The target is the bacterial bacillithiol biosynthesis deacetylase BshB1: MFGKPNFDALAFGAHPDDVEICCGGTLAKLADSGYKTAIVTLTSAELGTRGDSETRGREFAEAARILGTSYHKMLDIPDGGVSCAEAYRLKVVREIRELRPRIIFSHHWESRHPDHHHACRLVQEAVFFAGLPRIDTGQEPWRPYKLIFYFNRFETEPDFVVDISATFERKMQAVRAYRSQFHGEDMDKYGDRETAISHPGFLDHIEVRGRQYGIYIGKQYAEPFVVREALEIEDPVALFGPSSYYSVP

The starting design is a 66-residue minibinder: GPLEEARAVSDDIQANKETMSKRTLVKKILRILYLYNRHRDDVNSADASIMVRFLNGGFAVLDEKN

Here is the predicted structure of the unmutated complex.
């Protein structure tokens, strides 16, 4: 039997900004509801074409503050080198055991970026190993209740979505805290170096994605998620009410 | 092609926004979303960026009806 949880939600990202882009609205919503949330990034994105690790650390801290996050940490796993190496797995296990989260958000297993799908695998292994007493980190074992996957692929069907209409603007503020990465705010400082997230329309694509999933539930904005296990519903009568009925085709 | 179809759907939304039912509007927005998602390879696509503008126009009309 494991001890008691401390954090309610812990989100892992491969790079600073991954979490904010994919589930920032959900994290802000959870924090607004009084839940204790955390963000841990596996790398500092030191191979990126804009900024450096110190700039990224300041931007990460600001984004975490905007989302009402209770804990944020940037690990030192090499950018472009995320893998299931035992040393890296133990770093992630230590964070899980330290924070004792009820649920974990992680990258989906299907992603274009090598670090994202490697991060998914690494976090999955670390979750399993964090519950094993024989894995010695000097901490008590802890097993999170659920691993939930966020994604950026539009072909992936979500298992559920979270209405983020009330926190969408905070999500966008948190994403924009990474000023060195986005078009228009620090462009002169970094010149015309081009990355996917520095493209002039990048923030607009995030908004369209939020609107897309909002339409599925008749809301302005939502964030999509996947789980590997079936979702248990305790009481399907209690879960749905008049506002749950989808009246738009 | 897909961009031309998305433009035509967007023009229809704008031309008829005062009388178009919310149900019809959502169907048309979903059509543009389908074209956007099926033919977008990455966020840097010029066609995808143009389709975003069509979608934002549609979303603005939807917001007014809500």
């Amino acid at each position: 039997m494991f001890g008691k949880p401390n954090f309610d939600a812990l989100a892992f990202g491969a790079h600073p900004d991954d979490v904010e882009i994919c589930c920032g609205g959900t994290l802000a919503k959870l924090a607004d509801s009084g839940y204790k949330t955390a963000i841990v990034t596996l790398t500092s994105a030191e191979l990126g074409t804009r900024g450096d690790s110190e700039t990224r650390g300041r931007e990460f801290a600001e984004a975490a503050r905007i989302l009402g996050t209770s804990y944020h940490k940037m690990l030192d796993i090499p950018d472009g080198g995320v893998s299931c190496a035992e040393a890296y797995r133990l770093k992630v296990v230590r964070e899980i055991r330290e924070l004792r989260p009820r649920i974990i958000f992680s990258h989906h297993w299907e992603s274009r970026h090598p670090d994202h799908h490697h991060a998914c695998r690494l976090v999955q292994e670390a979750v399993f190993f964090a519950g094993l007493p024989r894995i010695d980190t000097g901490q008590e074992p802890w097993r999170p209740y659920k691993l939930i996957f966020y994604f950026n692929r539009f072909e992936t069907e979500p298992d559920f979505v979270v209405d983020i209409s009330a926190t969408f603007e905070r999500k966008m503020q948190a994403v924009r805290a990474y000023r060195s990465q986005f078009h228009g705010e620090d462009m002169d400082k970094y010149g015309d170096r081009e990355t996917a997230i520095s493209h002039p329309g990048f923030l607009d694509h995030i908004e369209v994605r939020g609107r897309q999933y909002g339409i599925y539930i008749g809301k302005q904005y939502a964030e999509p998620f996947v789980v590997r296990e079936a979702l248990e519903i305790e009481d399907p009568v209690a879960l749905f009410g008049p506002s749950s009925y989808y009246s738009v085709p | 092609g897909p961009l031309e179809e998305a433009r035509a759907v967007s023009d229809d939304i704008q031309a008829n926004k005062e009388t178009m039912s919310k149900r019809t509007l959502v169907k048309k927005i979903l059509r543009i979303l389908y074209l956007y998602n099926r033919h977008r390879d990455d966020v840097n696509s010029a066609d995808a960026s143009i389709m975003v503008r069509f979608l934002n126009g549609g979303f603005a009309v939807l917001d007014e009806k809500n």

The site centres on a target helix carrying H205, V208, R211, Q212 and I215. The binder's second helix lies against it through I29, L30, L33, Y36 and N37, and its third through V52, F59 and D63. Around this core, target loops offer R112, F154, H199, V248 and P249.

Every structure and binding outcome here is a computational prediction, not a measurement. Each variant is made from, and compared with, the best design so far, called the reference.

## Variant 1: D41E

Assuming the binder acquires D41E, the complex is predicted to be more stable. On the second helix, D41 forms a salt bridge and a backbone hydrogen bond with target R112. Glutamate, one methylene longer, keeps the salt bridge and trades the hydrogen bond for packing against the arginine. The extra reach probably suits this pairing, although binder K27 loses contact with target P249. This variant becomes the reference.

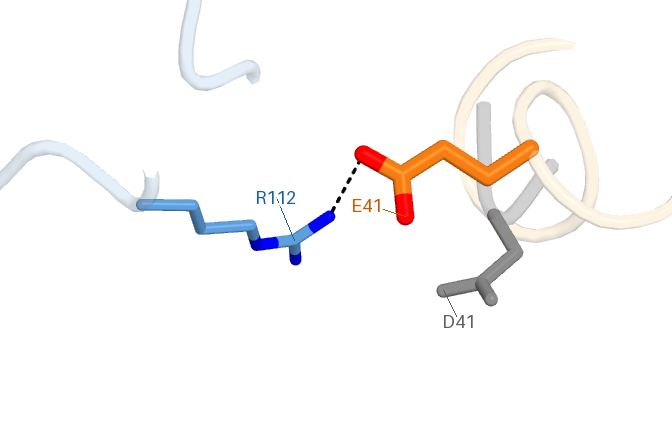
D41E beside target R112, with the old side chain gray, the new one orange and the target's residues blue. Only one of the repeated predictions is pictured each time, with dashes for its possible hydrogen bonds; only those that persist from model to model count as bonds in the text.

## Variant 2: S45P

Should S45P be adopted, the target is expected to be held about equally tightly. S45, at the start of the third helix, has no lasting target contact, and proline only grazes target H199. Proline is often tolerated in a helix's first turn, which may explain the neutral result. The reference stays.

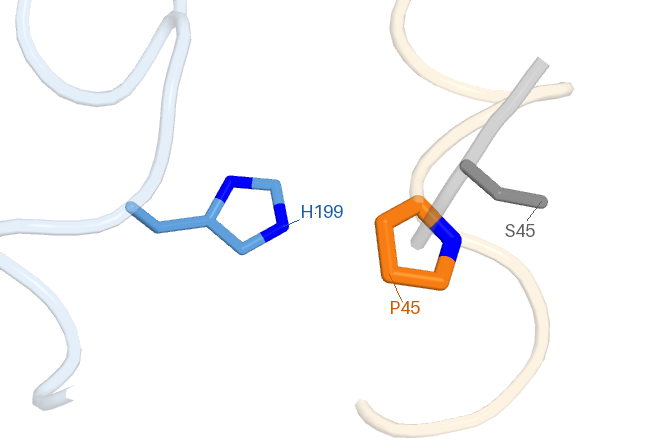
S45P near target H199.

## Variant 3: N44S

Given N44S, the model expects essentially unaltered binding. Neither the reference's asparagine nor the new serine steadily engages the target from this loop. Elsewhere, binder S45 gains a hydrogen bond to target H199 while binder V26 loses its packing against target Y246, changes that may offset each other. The reference is unchanged.

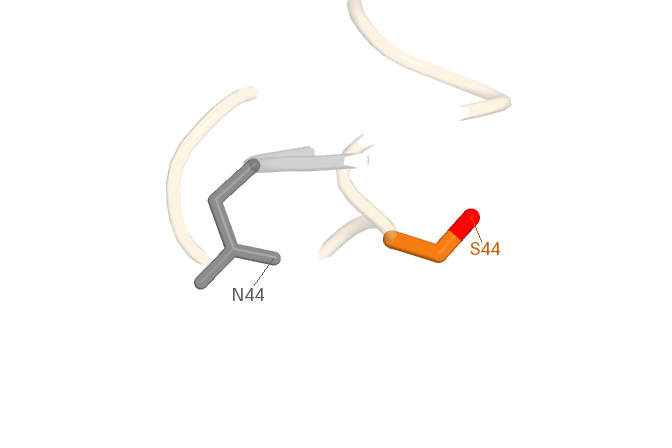
N44S, with the old binder laid onto the new pose and no target residue close enough to draw.

## Variant 4: L30R and L55F

With L30R and L55F, predicted binding weakens sharply. In the reference, binder L30 rests on target I215, and L55, on the third helix, rests on target V208. The variant cannot be placed reliably, so its contacts are unknown. A charge beside isoleucine or a bulky ring against valine could each disturb the fit, but the pair does not separate them. Neither is kept.

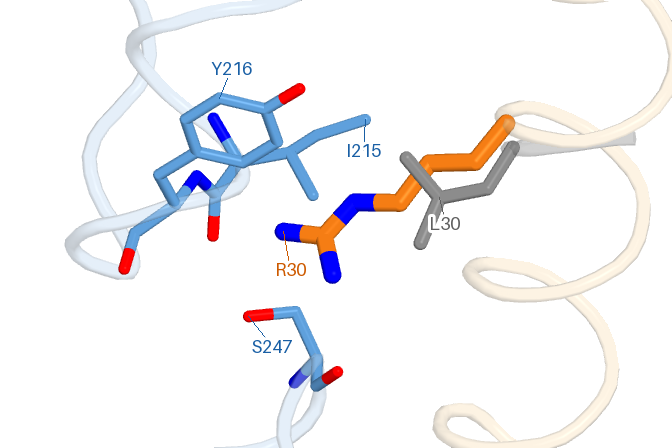
L30R laid onto the reference pose, near target I215, Y216 and S247.

## Variant 5: N37V

Assuming the binder takes on N37V, the modelled complex is far less stable. Binder N37 packs against target F154 and hydrogen-bonds to target Q212. Valine's side chain cannot make that bond, and it branches close to the helix backbone. Either feature could matter, though no dependable binding arrangement emerges to show which. N37 stays.

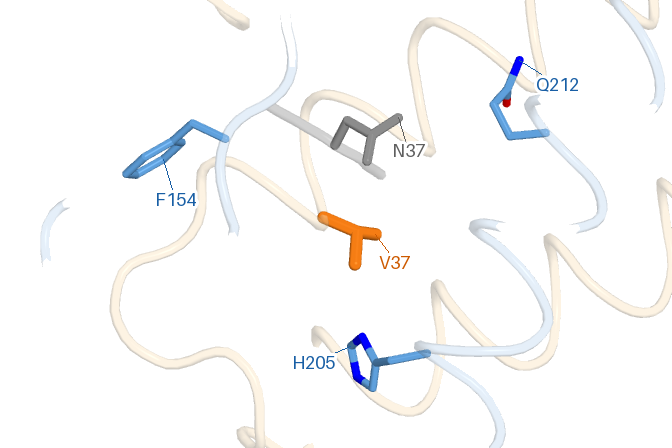
N37V among target F154, H205 and Q212.

## Variant 6: R23I and E41Y

Should R23I and E41Y be adopted, the predicted hold on the target is much weaker. From opposite ends of the second helix, R23 hydrogen-bonds to the backbone of target P249 and E41 pairs with target R112. Isoleucine has no side-chain donor and tyrosine no negative charge, so either loss may contribute. The variant's placement is uncertain, and both mutations are dropped.

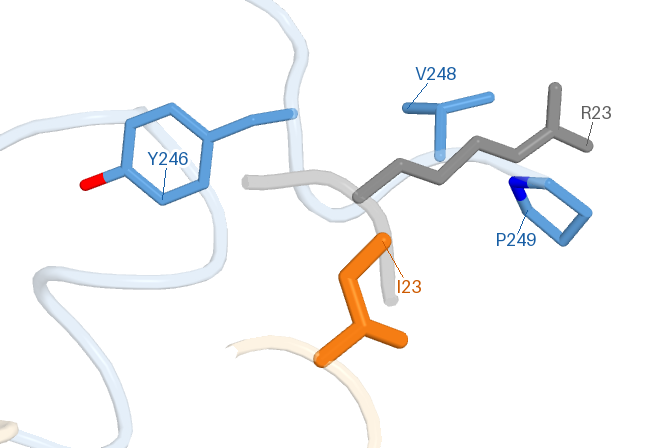
R23I laid onto the reference pose, near target Y246, V248 and P249.

## Variant 7: F59H

Given F59H, the model expects greatly diminished binding. On the third helix, F59 lies against target R211 and I215. Histidine is smaller and more polar, and is probably a poorer partner for the isoleucine and the arginine's hydrocarbon stem. There is no trustworthy structure of the new complex to check this against. F59 is retained.

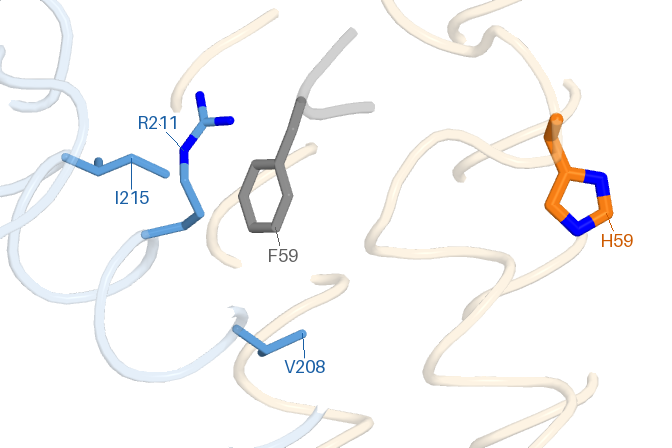
F59H laid onto the reference pose, near target V208, R211 and I215.

## Variant 8: L33F and A48M

With L33F and A48M, computed binding weakens greatly. Binder L33 packs against target Q212, and phenylalanine reaches target V208 as well. On the third helix, A48 has no steady partner, while methionine brushes target H205. Binder I29 gains contact with target I215, and binder V52 loses target D204. These shifts alone do not assign blame to either mutation, and the reference stands.

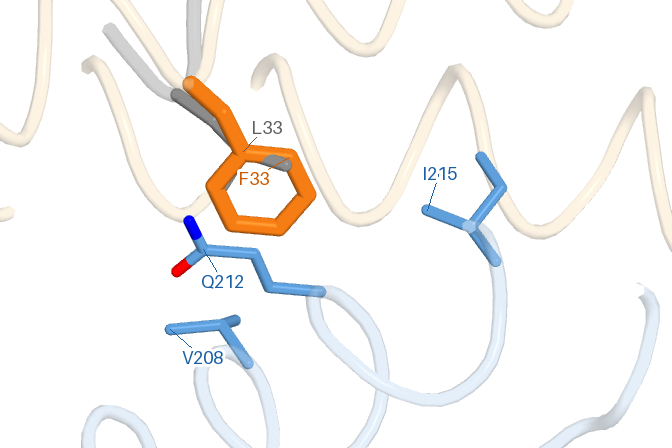
L33F in the double variant, with target V208, Q212 and I215.

## Variant 9: L33F

Assuming the binder acquires only L33F, the complex is again predicted to be far less stable, so this mutation does harm without A48M. The ring keeps leucine's contact with target Q212 and adds target V208, while binder K27 regains target P249. These gains do not explain the loss, a reminder that touching more surface need not mean fitting better. L33 stays.

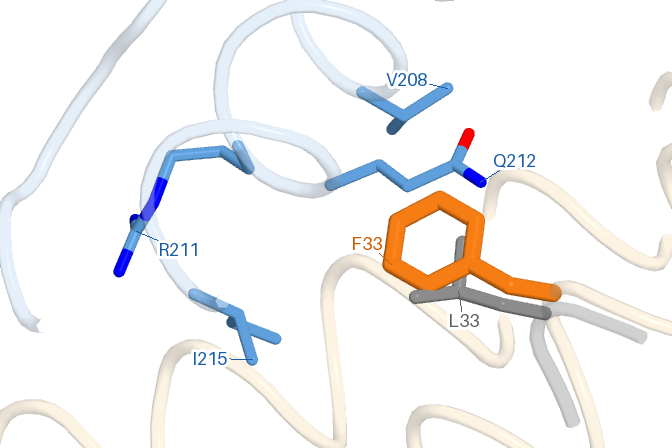
L33F with target V208, R211, Q212 and I215.

## Variant 10: L33W

Should L33W be adopted, the target is expected to be held far more weakly. Leucine sits against target Q212, but with tryptophan the binder finds no convincing position. Taken with L33F, this suggests that a large, rigid ring fits poorly against this part of the target helix. The mutation is not kept.

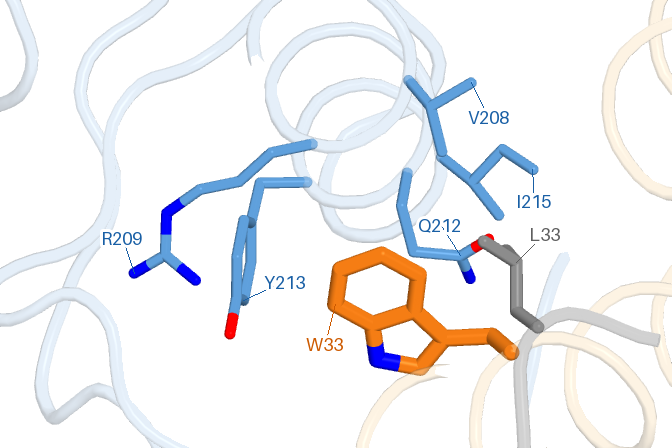
L33W among target V208, R209, Q212, Y213 and I215.

## Variant 11: Y36N and A48S

Given Y36N and A48S, the model expects much poorer binding. Binder Y36 hydrogen-bonds to target H205 and packs against target V208, whereas A48 has no persistent contact. Losing the tyrosine is the natural suspect, but the mutations come together and the new complex is too uncertain to interpret. Both are set aside.

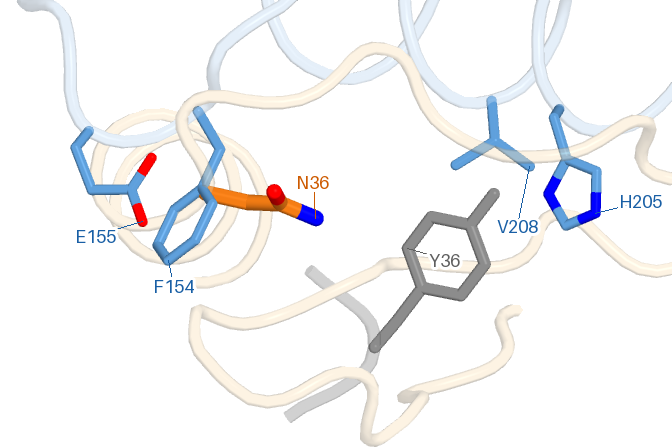
Y36N laid onto the reference pose, near target F154, E155, H205 and V208.

## Variant 12: N37W and F59H

With N37W and F59H, predicted binding falls steeply, and the binder's placement becomes unreliable. Tryptophan replaces the small amide that meets target F154 and Q212, while histidine replaces the ring against target R211 and I215. Because F59H is already very damaging alone, this variant says little about N37W. The reference stands.

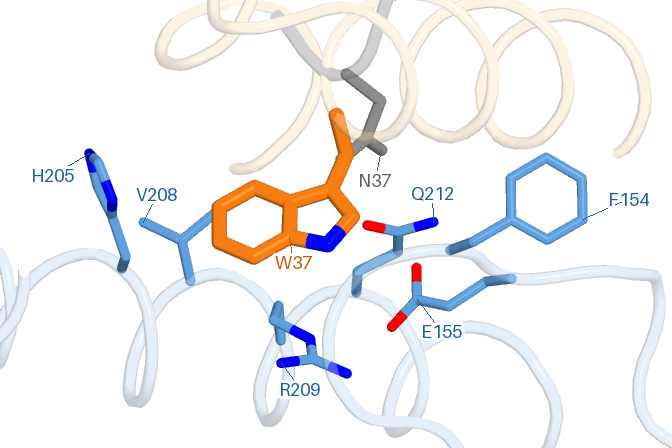
N37W among target F154, E155, H205, V208, R209 and Q212.

## Variant 13: L33A

Assuming the binder takes on L33A, the modelled complex is less stable. Alanine still packs against target Q212, but presumably fills the space less completely than leucine. The penalty is milder than for either aromatic ring, suggesting that this position tolerates too little bulk better than too much. Leucine is retained.

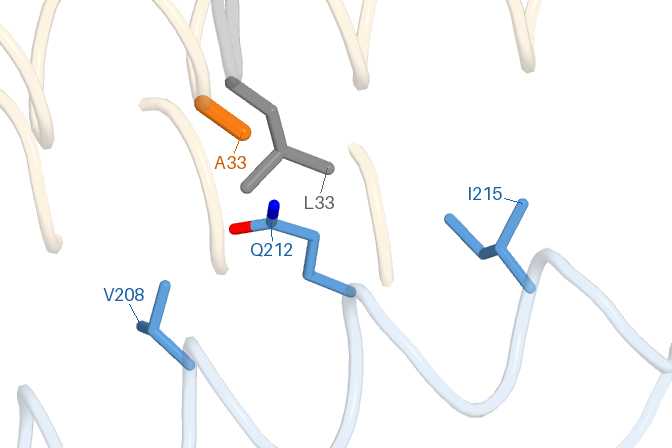
L33A with target V208, Q212 and I215.

## Variant 14: L30Q and N44S

Should L30Q and N44S be adopted, the target is predicted to be held more tightly. Binder L30 packs against target I215, whereas glutamine only skims target I215 and V248. Position 44 remains without a steady contact. Since N44S alone is neutral on the same reference, L30Q probably supplies the gain, though the two may cooperate. The lighter contacts do not explain it, but an uncharged polar side chain may suit a partly exposed spot. Both mutations join D41E in the new reference.

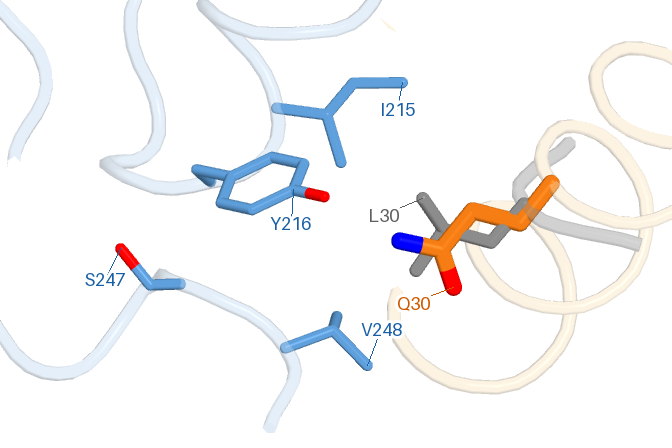
L30Q near target I215, Y216, S247 and V248.

## Variant 15: Y36T

Given Y36T, the model expects severely diminished binding. Binder Y36 lies against target H205 and V208 and hydrogen-bonds to the histidine. Threonine also has a hydroxyl but makes no lasting contact, probably because it is too short. Binder R38 also loses target F154, although binder F59 picks up target I215. This single mutation isolates the value of Y36, which stays.

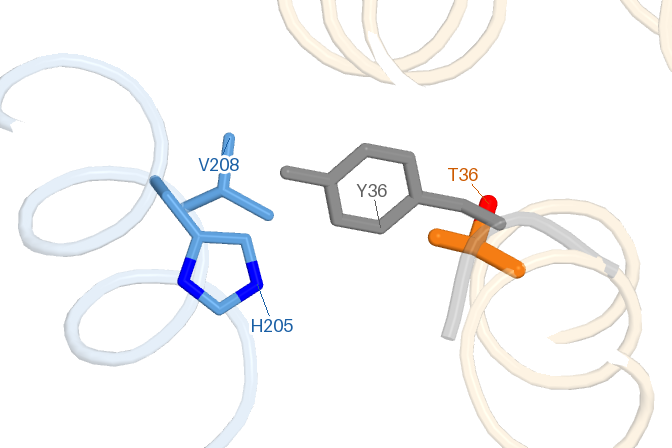
Y36T beside target H205 and V208.

## Variant 16: V26L and Q30I

With V26L and Q30I, computed binding weakens. Both second-helix positions go from grazing target I215 and V248 to packing against them, and binder K27 gains target P249. Farther along the helix, however, binder R40 loses its hydrogen bond and packing with target H205. Closer packing at one end may shift the other, though neither mutation is tested alone. The reference is kept.

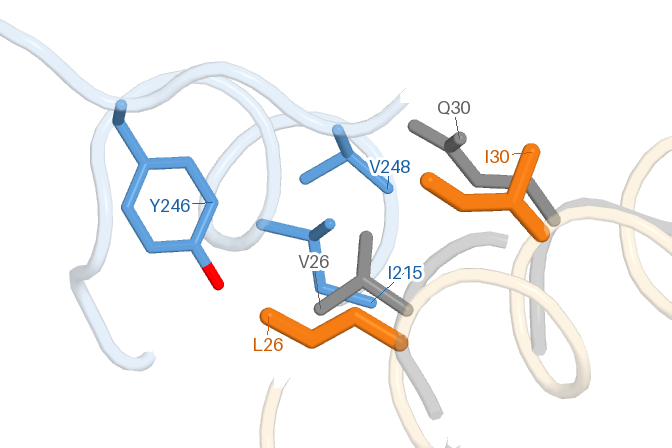
V26L and Q30I near target I215, Y246 and V248.

## The final design

The best design is variant 14, which carries L30Q, D41E and N44S: GPLEEARAVSDDIQANKETMSKRTLVKKIQRILYLYNRHREDVSSADASIMVRFLNGGFAVLDEKN

It is predicted to bind far better than the starting design, and its interface is modelled with confidence.

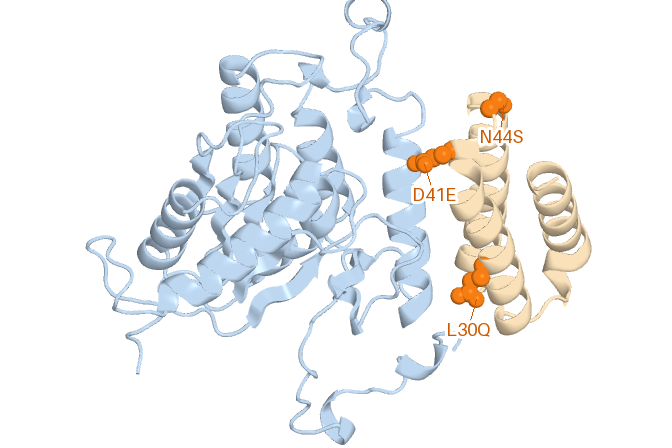
The whole final complex, with the target pale blue, the binder pale orange and the side chains changed by L30Q, D41E and N44S as orange spheres.

## What this target wants

The predictions favor a close fit along the target helix from H205 to I215. The binder needs a medium aliphatic side chain at L33 against target Q212, and a small amide at N37 to hydrogen-bond to it. Y36 supplies a ring and hydroxyl that reach target V208 and H205, and F59 a nonpolar ring against target R211. Binder V52 and L55 also cover target V208, and binder D63 pairs with target R211, though none of these is tested alone.

Toward the edges, the predictions favor polar side chains: glutamate at binder position 41 for target R112, and probably glutamine at position 30. They argue against aromatic rings or alanine at 33, a short side chain at 36, valine at 37 and histidine at 59. They also disfavor adding hydrophobic bulk at 26 and 30 together, even though it packs more closely against the target.